Shaping a nanobody against ribosome hibernation promoting factor

The binder covers a mostly helical surface on ribosome hibernation promoting factor from Candidatus Kryptonia, where charged side chains lie among aromatic and aliphatic ones. All structures and binding outcomes here come from computation, and none has been tested in the laboratory.

Target sequence: MAVRITGHHVEMTEQIKNYIEKEVTRLDKFFNGIIDVEVILRQDTKHNHLKEVGIMVKVYEHKLTAKATDQDILKAFDKSLTKVEKQLIKFKDKLKSHR

Starting nanobody: DVQLVESGGGVVQPGGSLRLSCVASGYPSSPRIVGWYRQAPGKEREKVAHIERYDRITYADSAKGRFTISRDESKNTVYLQMNSLRPEDTAAYYCRAYFAALERDYWGQGTLVTVSS

Structure prediction before any mutation:
Amino acid sequence: MAVRITGHHVEMTEQIKNYIEKEVTRLDKFFNGIIDVEVILRQDTKHNHLKEVGIMVKVYEHKLTAKATDQDILKAFDKSLTKVEKQLIKFKDKLKSHR
Amino acid sequence: DVQLVESGGGVVQPGGSLRLSCVASGYPSSPRIVGWYRQAPGKEREKVAHIERYDRITYADSAKGRFTISRDESKNTVYLQMNSLRPEDTAAYYCRAYFAALERDYWGQGTLVTVSS
Repeated sequence: MAVRITGHHVEMTEQIKNYIEKEVTRLDKFFNGIIDVEVILRQDTKHNHLKEVGIMVKVYEHKLTAKATDQDILKAFDKSLTKVEKQLIKFKDKLKSHR
Repeated sequence: DVQLVESGGGVVQPGGSLRLSCVASGYPSSPRIVGWYRQAPGKEREKVAHIERYDRITYADSAKGRFTISRDESKNTVYLQMNSLRPEDTAAYYCRAYFAALERDYWGQGTLVTVSS
């Protein structure tokens, strides 16, 4: 599993980067077939006080994506991660029902 | 499915120590909250300690300075180290895990701690 974290107009502390890497790495523990994860952190251009986190997960031949905003970058990440986790759970259930 | 199993309870003298363990199985994702609650006879269940995402730890006032919560992710285990135990700490101790992706709490069966003089 490859992990890429990119920031645009946001301060990326080592603590933030390490937390995100840890949480993304845990996805591989619970879900099979994850190839790549990309996390994009940015300042929301329409709302100066909001941060946006986008997450893309490549799992087998599929891409799952989510975005979320919050004033706190880690809360935005947490919301976006939760959305991707919901999609991964549904994806895993589909594989079981088609086999 | 998700199951939580507590262990490590027992009978101990005041001033003693115990380490509780909560082993989890069937995790579909990372829990948002993992933690410990307790319920003494005739009382309501109360929070003892939590680990939230971002590794933020919170303690109830009664636990601060005496109890330490930790997690070993390689073993899917959450610990509560309880030091300087008092008779007031006598209770059934329950492990809790909340999964935001499932919008669901899971609870263990409980492990009994008795502190007697």

Numbering runs sequentially along each chain, without an antibody scheme. Every swap is in the binder, and each mutant is compared with the reference, the best design so far.

Problem: What does A100Q do in CDR3?

Solution: It is predicted to be very harmful. Binder A100 only grazes target T82 and K86, and with glutamine the model finds no reliable placement for the nanobody. There may be too little room for a long side chain.

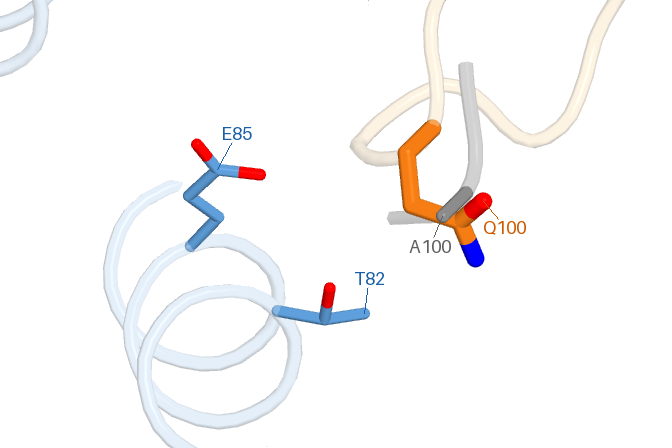
A100Q beside target T82 and E85, with the old side chain gray, the new one orange and target residues blue. Each close-up shows one of several predicted models, with close polar atoms joined by dashes; only those that persist from model to model count as bonds in the text.

Problem: How does P28G fare in CDR1?

Solution: It comes out behind in the prediction. The proline brushes target F30, F31 and I89, while glycine keeps only a faint touch on F30. Removing the ring may cost nonpolar surface or loosen the loop.

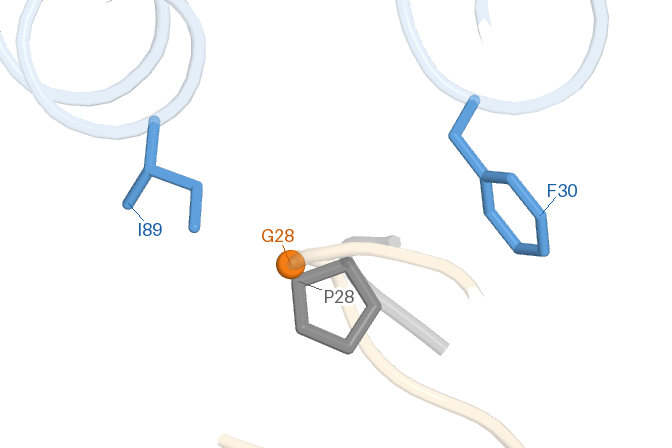
P28G with target F30 and I89.

Problem: What follows from R32N in CDR1?

Solution: This mutant is much more likely to bind, by the model, and becomes the reference. Binder R32 forms a salt bridge with target D78, whereas asparagine hydrogen-bonds to target T82. Binder R53, already paired with target D78 and E85, now also lies against E23 and L81 and hydrogen-bonds to T82. A shorter, neutral neighbor probably lets R53 settle in without competing for D78.

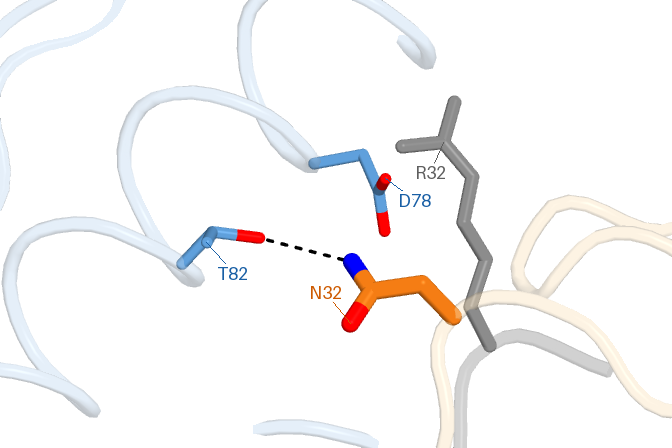
R32N with target D78 and T82.

Problem: What happens with P28G+R53Y?

Solution: The calculation strongly disfavors the pair and yields no dependable complex. Tyrosine at this CDR2 position cannot reproduce the salt bridges of binder R53, a plausible cause, but P28G carries its own predicted penalty.

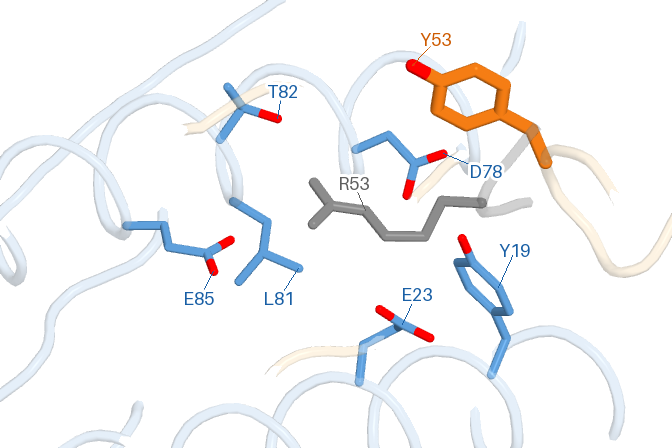
R53Y with target Y19, E23, D78, L81, T82 and E85.

Problem: How does P31F+N32R compare in CDR1?

Solution: It falls far behind in the prediction. Binder 31 goes from no steady contact to skimming target R26, and binder 32 trades its hydrogen bond with target T82 for a salt bridge with E23. The nanobody shifts, and its R53 leaves target E23 and L81. This fits the idea that arginine at 32 disturbs R53, though both swaps may contribute.

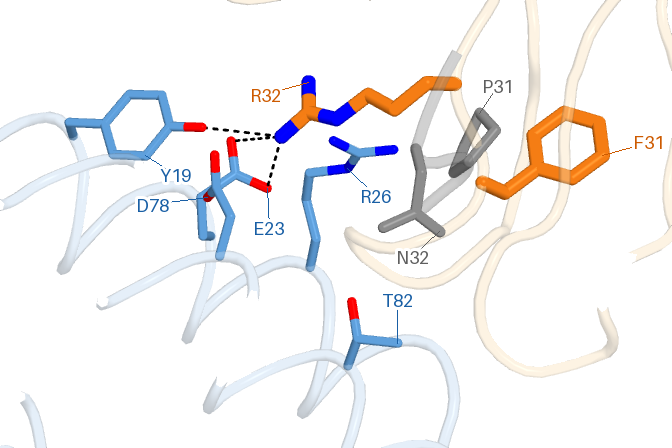
N32R and P31F with target Y19, E23, R26, D78 and T82.

Problem: What is the effect of Y27D+S29D in CDR1?

Solution: The mutant is far less likely to bind, by the model, and its position on the target is uncertain. Both original residues lightly touch target F30, and binder S29 also approaches target F31 and E85. Carboxylates probably suit neither the aromatic rings nor the nearby acid.

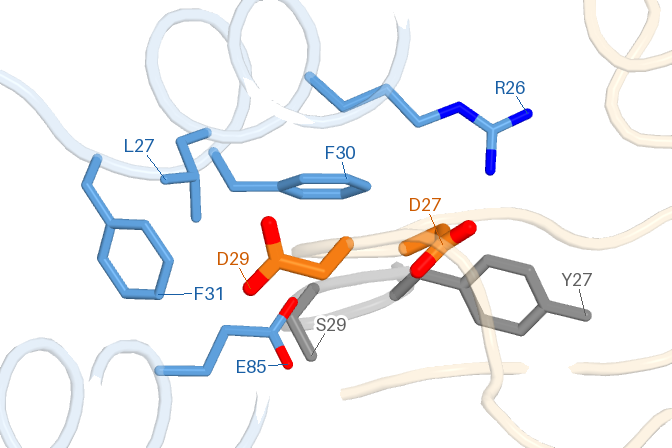
S29D and Y27D, overlaid on the earlier design's pose, with target R26, L27, F30, F31 and E85.

Problem: What about S30G in CDR1?

Solution: It is predicted to be harmless, with no real gain, so the reference stays. Serine hydrogen-bonds to target E23 and R26, while glycine just reaches R26. New contacts may compensate: binder S29 rests on target F30, and binder N32 hydrogen-bonds to target D78.

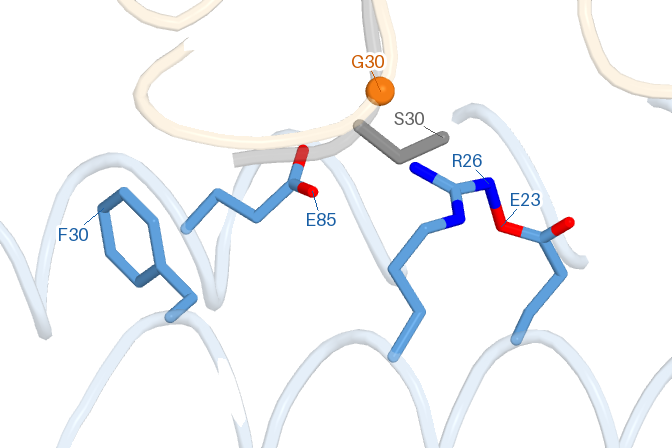
S30G with target E23, R26, F30 and E85.

Problem: What does R53E do?

Solution: It is heavily disfavored by the calculation, which cannot place the binder convincingly. Arginine pairs with target D78 and E85, so glutamate would be expected to turn attraction into repulsion. As a lone swap, it shows how much the predicted interface depends on this position.

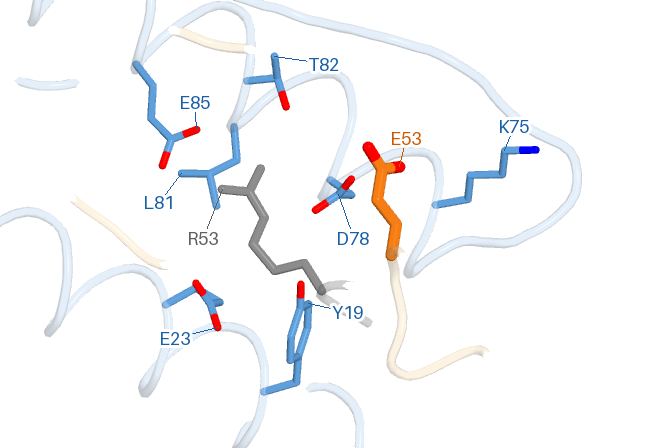
R53E, overlaid on the earlier design's pose, with target Y19, E23, K75, D78, L81, T82 and E85.

Problem: How does S30K+R53H fare?

Solution: It is predicted to be severely harmful. Lysine replaces the serine's hydrogen bonds with a salt bridge to target E23, but also brings positive charge close to target R26. Histidine, shorter than arginine and mostly neutral, scarcely meets target D78, and binder N32 loses its bond to target T82. The new salt bridge apparently cannot offset these changes.

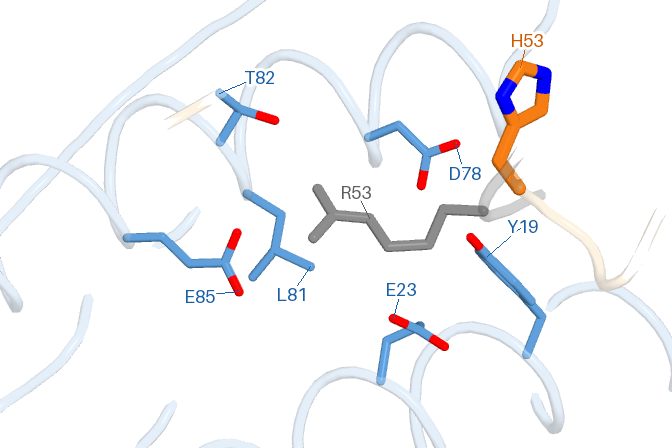
R53H with target Y19, E23, D78, L81, T82 and E85.

Problem: What comes of S29V+R53L+Y54R?

Solution: The trio trails by a wide margin in the prediction, with no trustworthy binding arrangement. Valine replaces a lightly engaged serine, and leucine removes the charge at binder 53. Arginine replaces the CDR2 ring that lies on target Y19, L74, K75 and D78. The damage cannot be assigned to one swap.

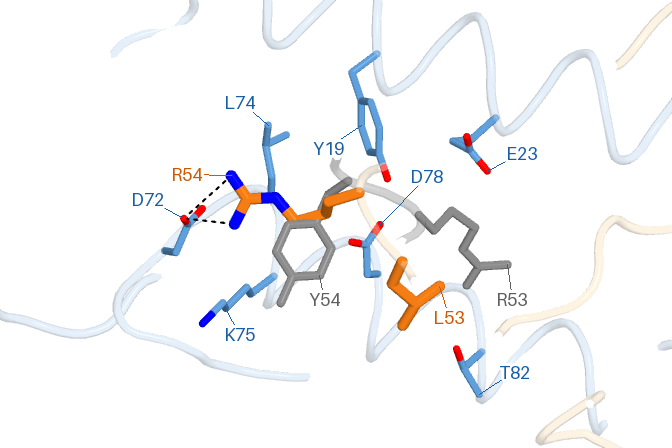
Y54R and R53L with target Y19, E23, D72, L74, K75, D78 and T82.

Problem: And S29A+Y54D?

Solution: This mutant is much less likely to bind, by the model, and no clear docking emerges. Alanine removes only a hydroxyl near target F30. Aspartate gives up the tyrosine's broad packing and would put an acid near target D78, making it the likelier cause.

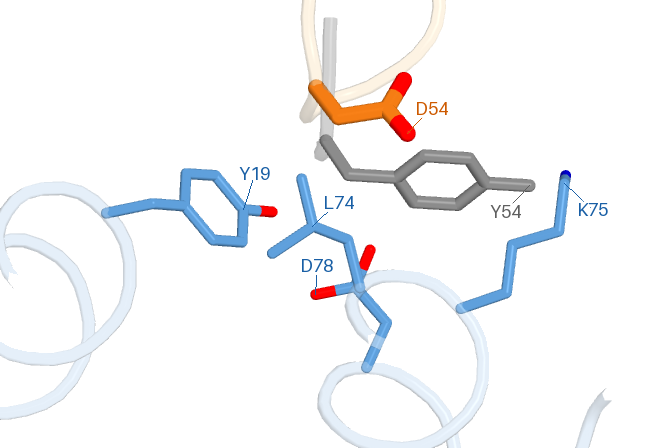
Y54D with target Y19, L74, K75 and D78.

Problem: What does P31F+D55G+F99Y do across the CDRs?

Solution: It is favored by the calculation, and all three swaps enter the reference. Binder positions 31 and 55 make no steady target contact before or after. In CDR3, the previously unengaged position 99 now sets its tyrosine against target I89, while binder S30 loses its hydrogen bond to target R26. The added packing may explain the gain, but effects on loop shape could matter too.

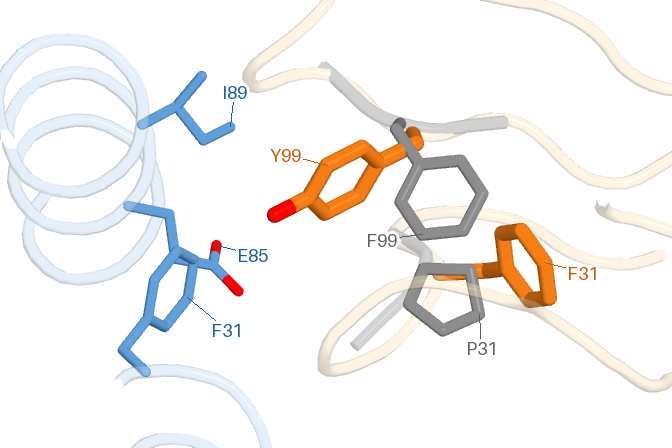
F99Y and P31F with target F31, E85 and I89.

Problem: How does S29T+Y54G compare?

Solution: It comes out far behind in the prediction. Threonine stays against target F30, exchanging a hydrogen bond to E85 for a backbone one to R26. Glycine retains the backbone hydrogen bond to target Y19 but none of the tyrosine's packing, and binder R53 loses contacts with target Y19 and E23. The ring seems to help seat CDR2, although its loss is not tested alone.

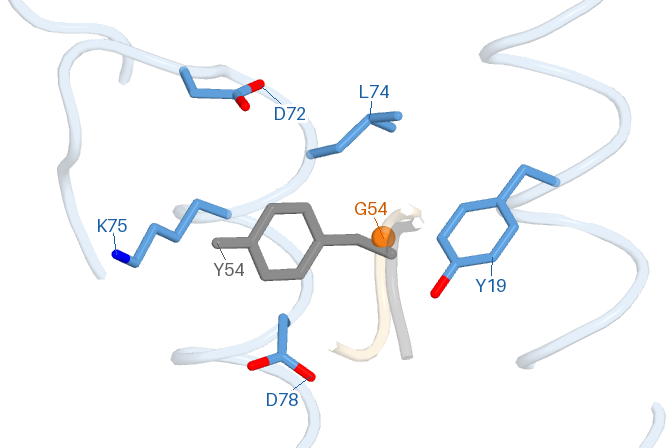
Y54G with target Y19, D72, L74, K75 and D78.

Problem: What happens with N32Y+L102Y?

Solution: The pair is predicted to do substantial harm. In CDR3, tyrosine at 102 lies on target I89 as leucine does. Tyrosine at 32 loses the hydrogen bond to target T82 and finds no lasting partner, while binder S29 and S30 lose bonds to target E85 and E23. New salt bridges elsewhere do not rescue it, and bulk at 32 may be displacing CDR1.

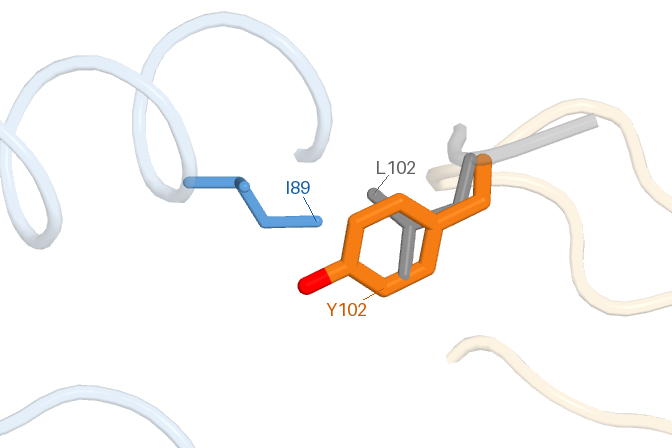
L102Y with target I89.

Problem: What is the effect of P28W?

Solution: It comes out level in the prediction and is not kept. Tryptophan, like proline, only skims target F30, and binder S29 loses its hydrogen bond to target E85. Taken with P28G, this suggests that the position tolerates bulk better than glycine's flexibility or missing side chain.

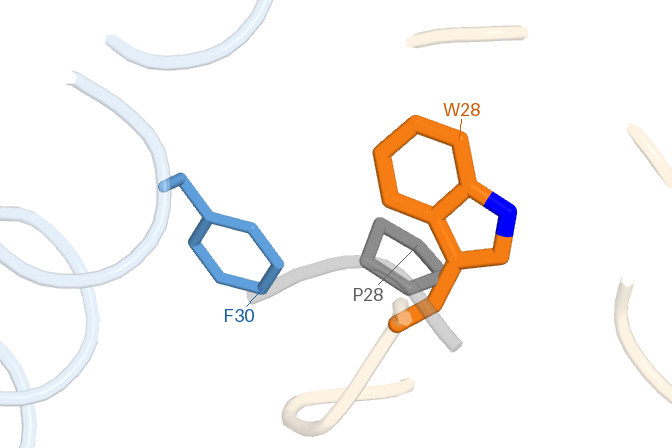
P28W with target F30.

Problem: How does Y27F+A100T fare?

Solution: It is about as likely to bind as the reference, by the model, and is set aside. Binder 27 loses its faint contact with target F30, while threonine sits more firmly on target T82 than alanine does. Binder P28 settles on target F30, and binder Y99 moves from target I89 to E85. These changes may cancel out. Position 100 appears to accept a modest enlargement.

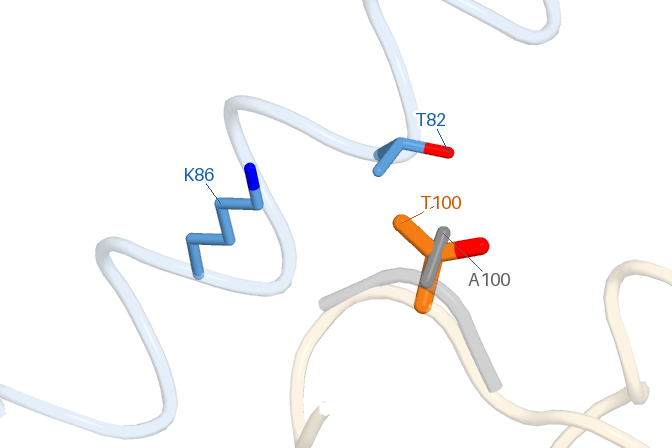
A100T with target T82 and K86.

Problem: What follows from Y27F+S29G?

Solution: The pair is predicted to be helpful and becomes the reference. Glycine gives up the serine's hydrogen bond to target E85 and most of its contact with target F30. Binder F27, P28 and Y99 now all press against that target ring, and binder S30 regains its bond to target R26. Since Y27F brings no net gain alongside A100T, glycine may be what lets the loop close in, though it is never tested alone.

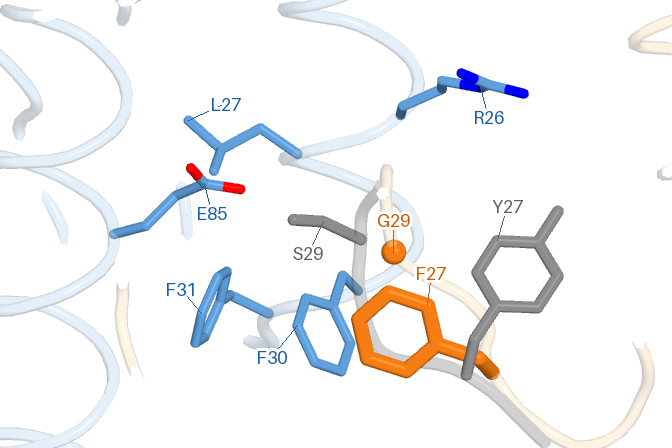
S29G and Y27F with target R26, L27, F30, F31 and E85.

The best design overall carries Y27F+S29G+P31F+R32N+D55G+F99Y. It has a confidently modelled interface and comes out far ahead of the start in the prediction.

Final nanobody: DVQLVESGGGVVQPGGSLRLSCVASGFPGSFNIVGWYRQAPGKEREKVAHIERYGRITYADSAKGRFTISRDESKNTVYLQMNSLRPEDTAAYYCRAYYAALERDYWGQGTLVTVSS

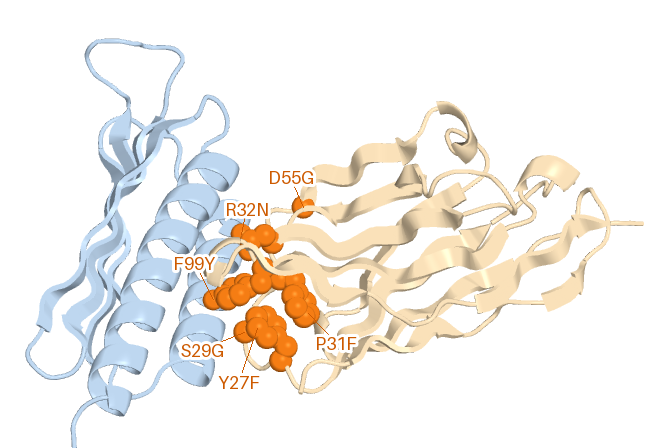
The final complex, with the target pale blue, the binder pale orange and side chains that differ from the start as orange spheres.

On this target, the predictions favor a CDR2 anchor: arginine at binder 53, whose length and charge suit target D78 and E85, and tyrosine at 54, covering target Y19, L74, K75 and D78. Beside it they favor a small, neutral side chain at binder 32, with asparagine hydrogen-bonding to target T82.

They also favor nonpolar cover for target F30 and I89, supplied by binder F27, P28, Y99 and L102, with glycine at 29 in the best combination. Binder A101 rests on target E85 and K86, and framework E73 pairs with target K22 and R26.

The calculations disfavor an acid at binder 53, glycine at 28, glutamine at 100 and arginine at 32. On evidence from combined swaps, they also argue against other replacements of R53 or Y54, tyrosine at 32, and acids facing target F30.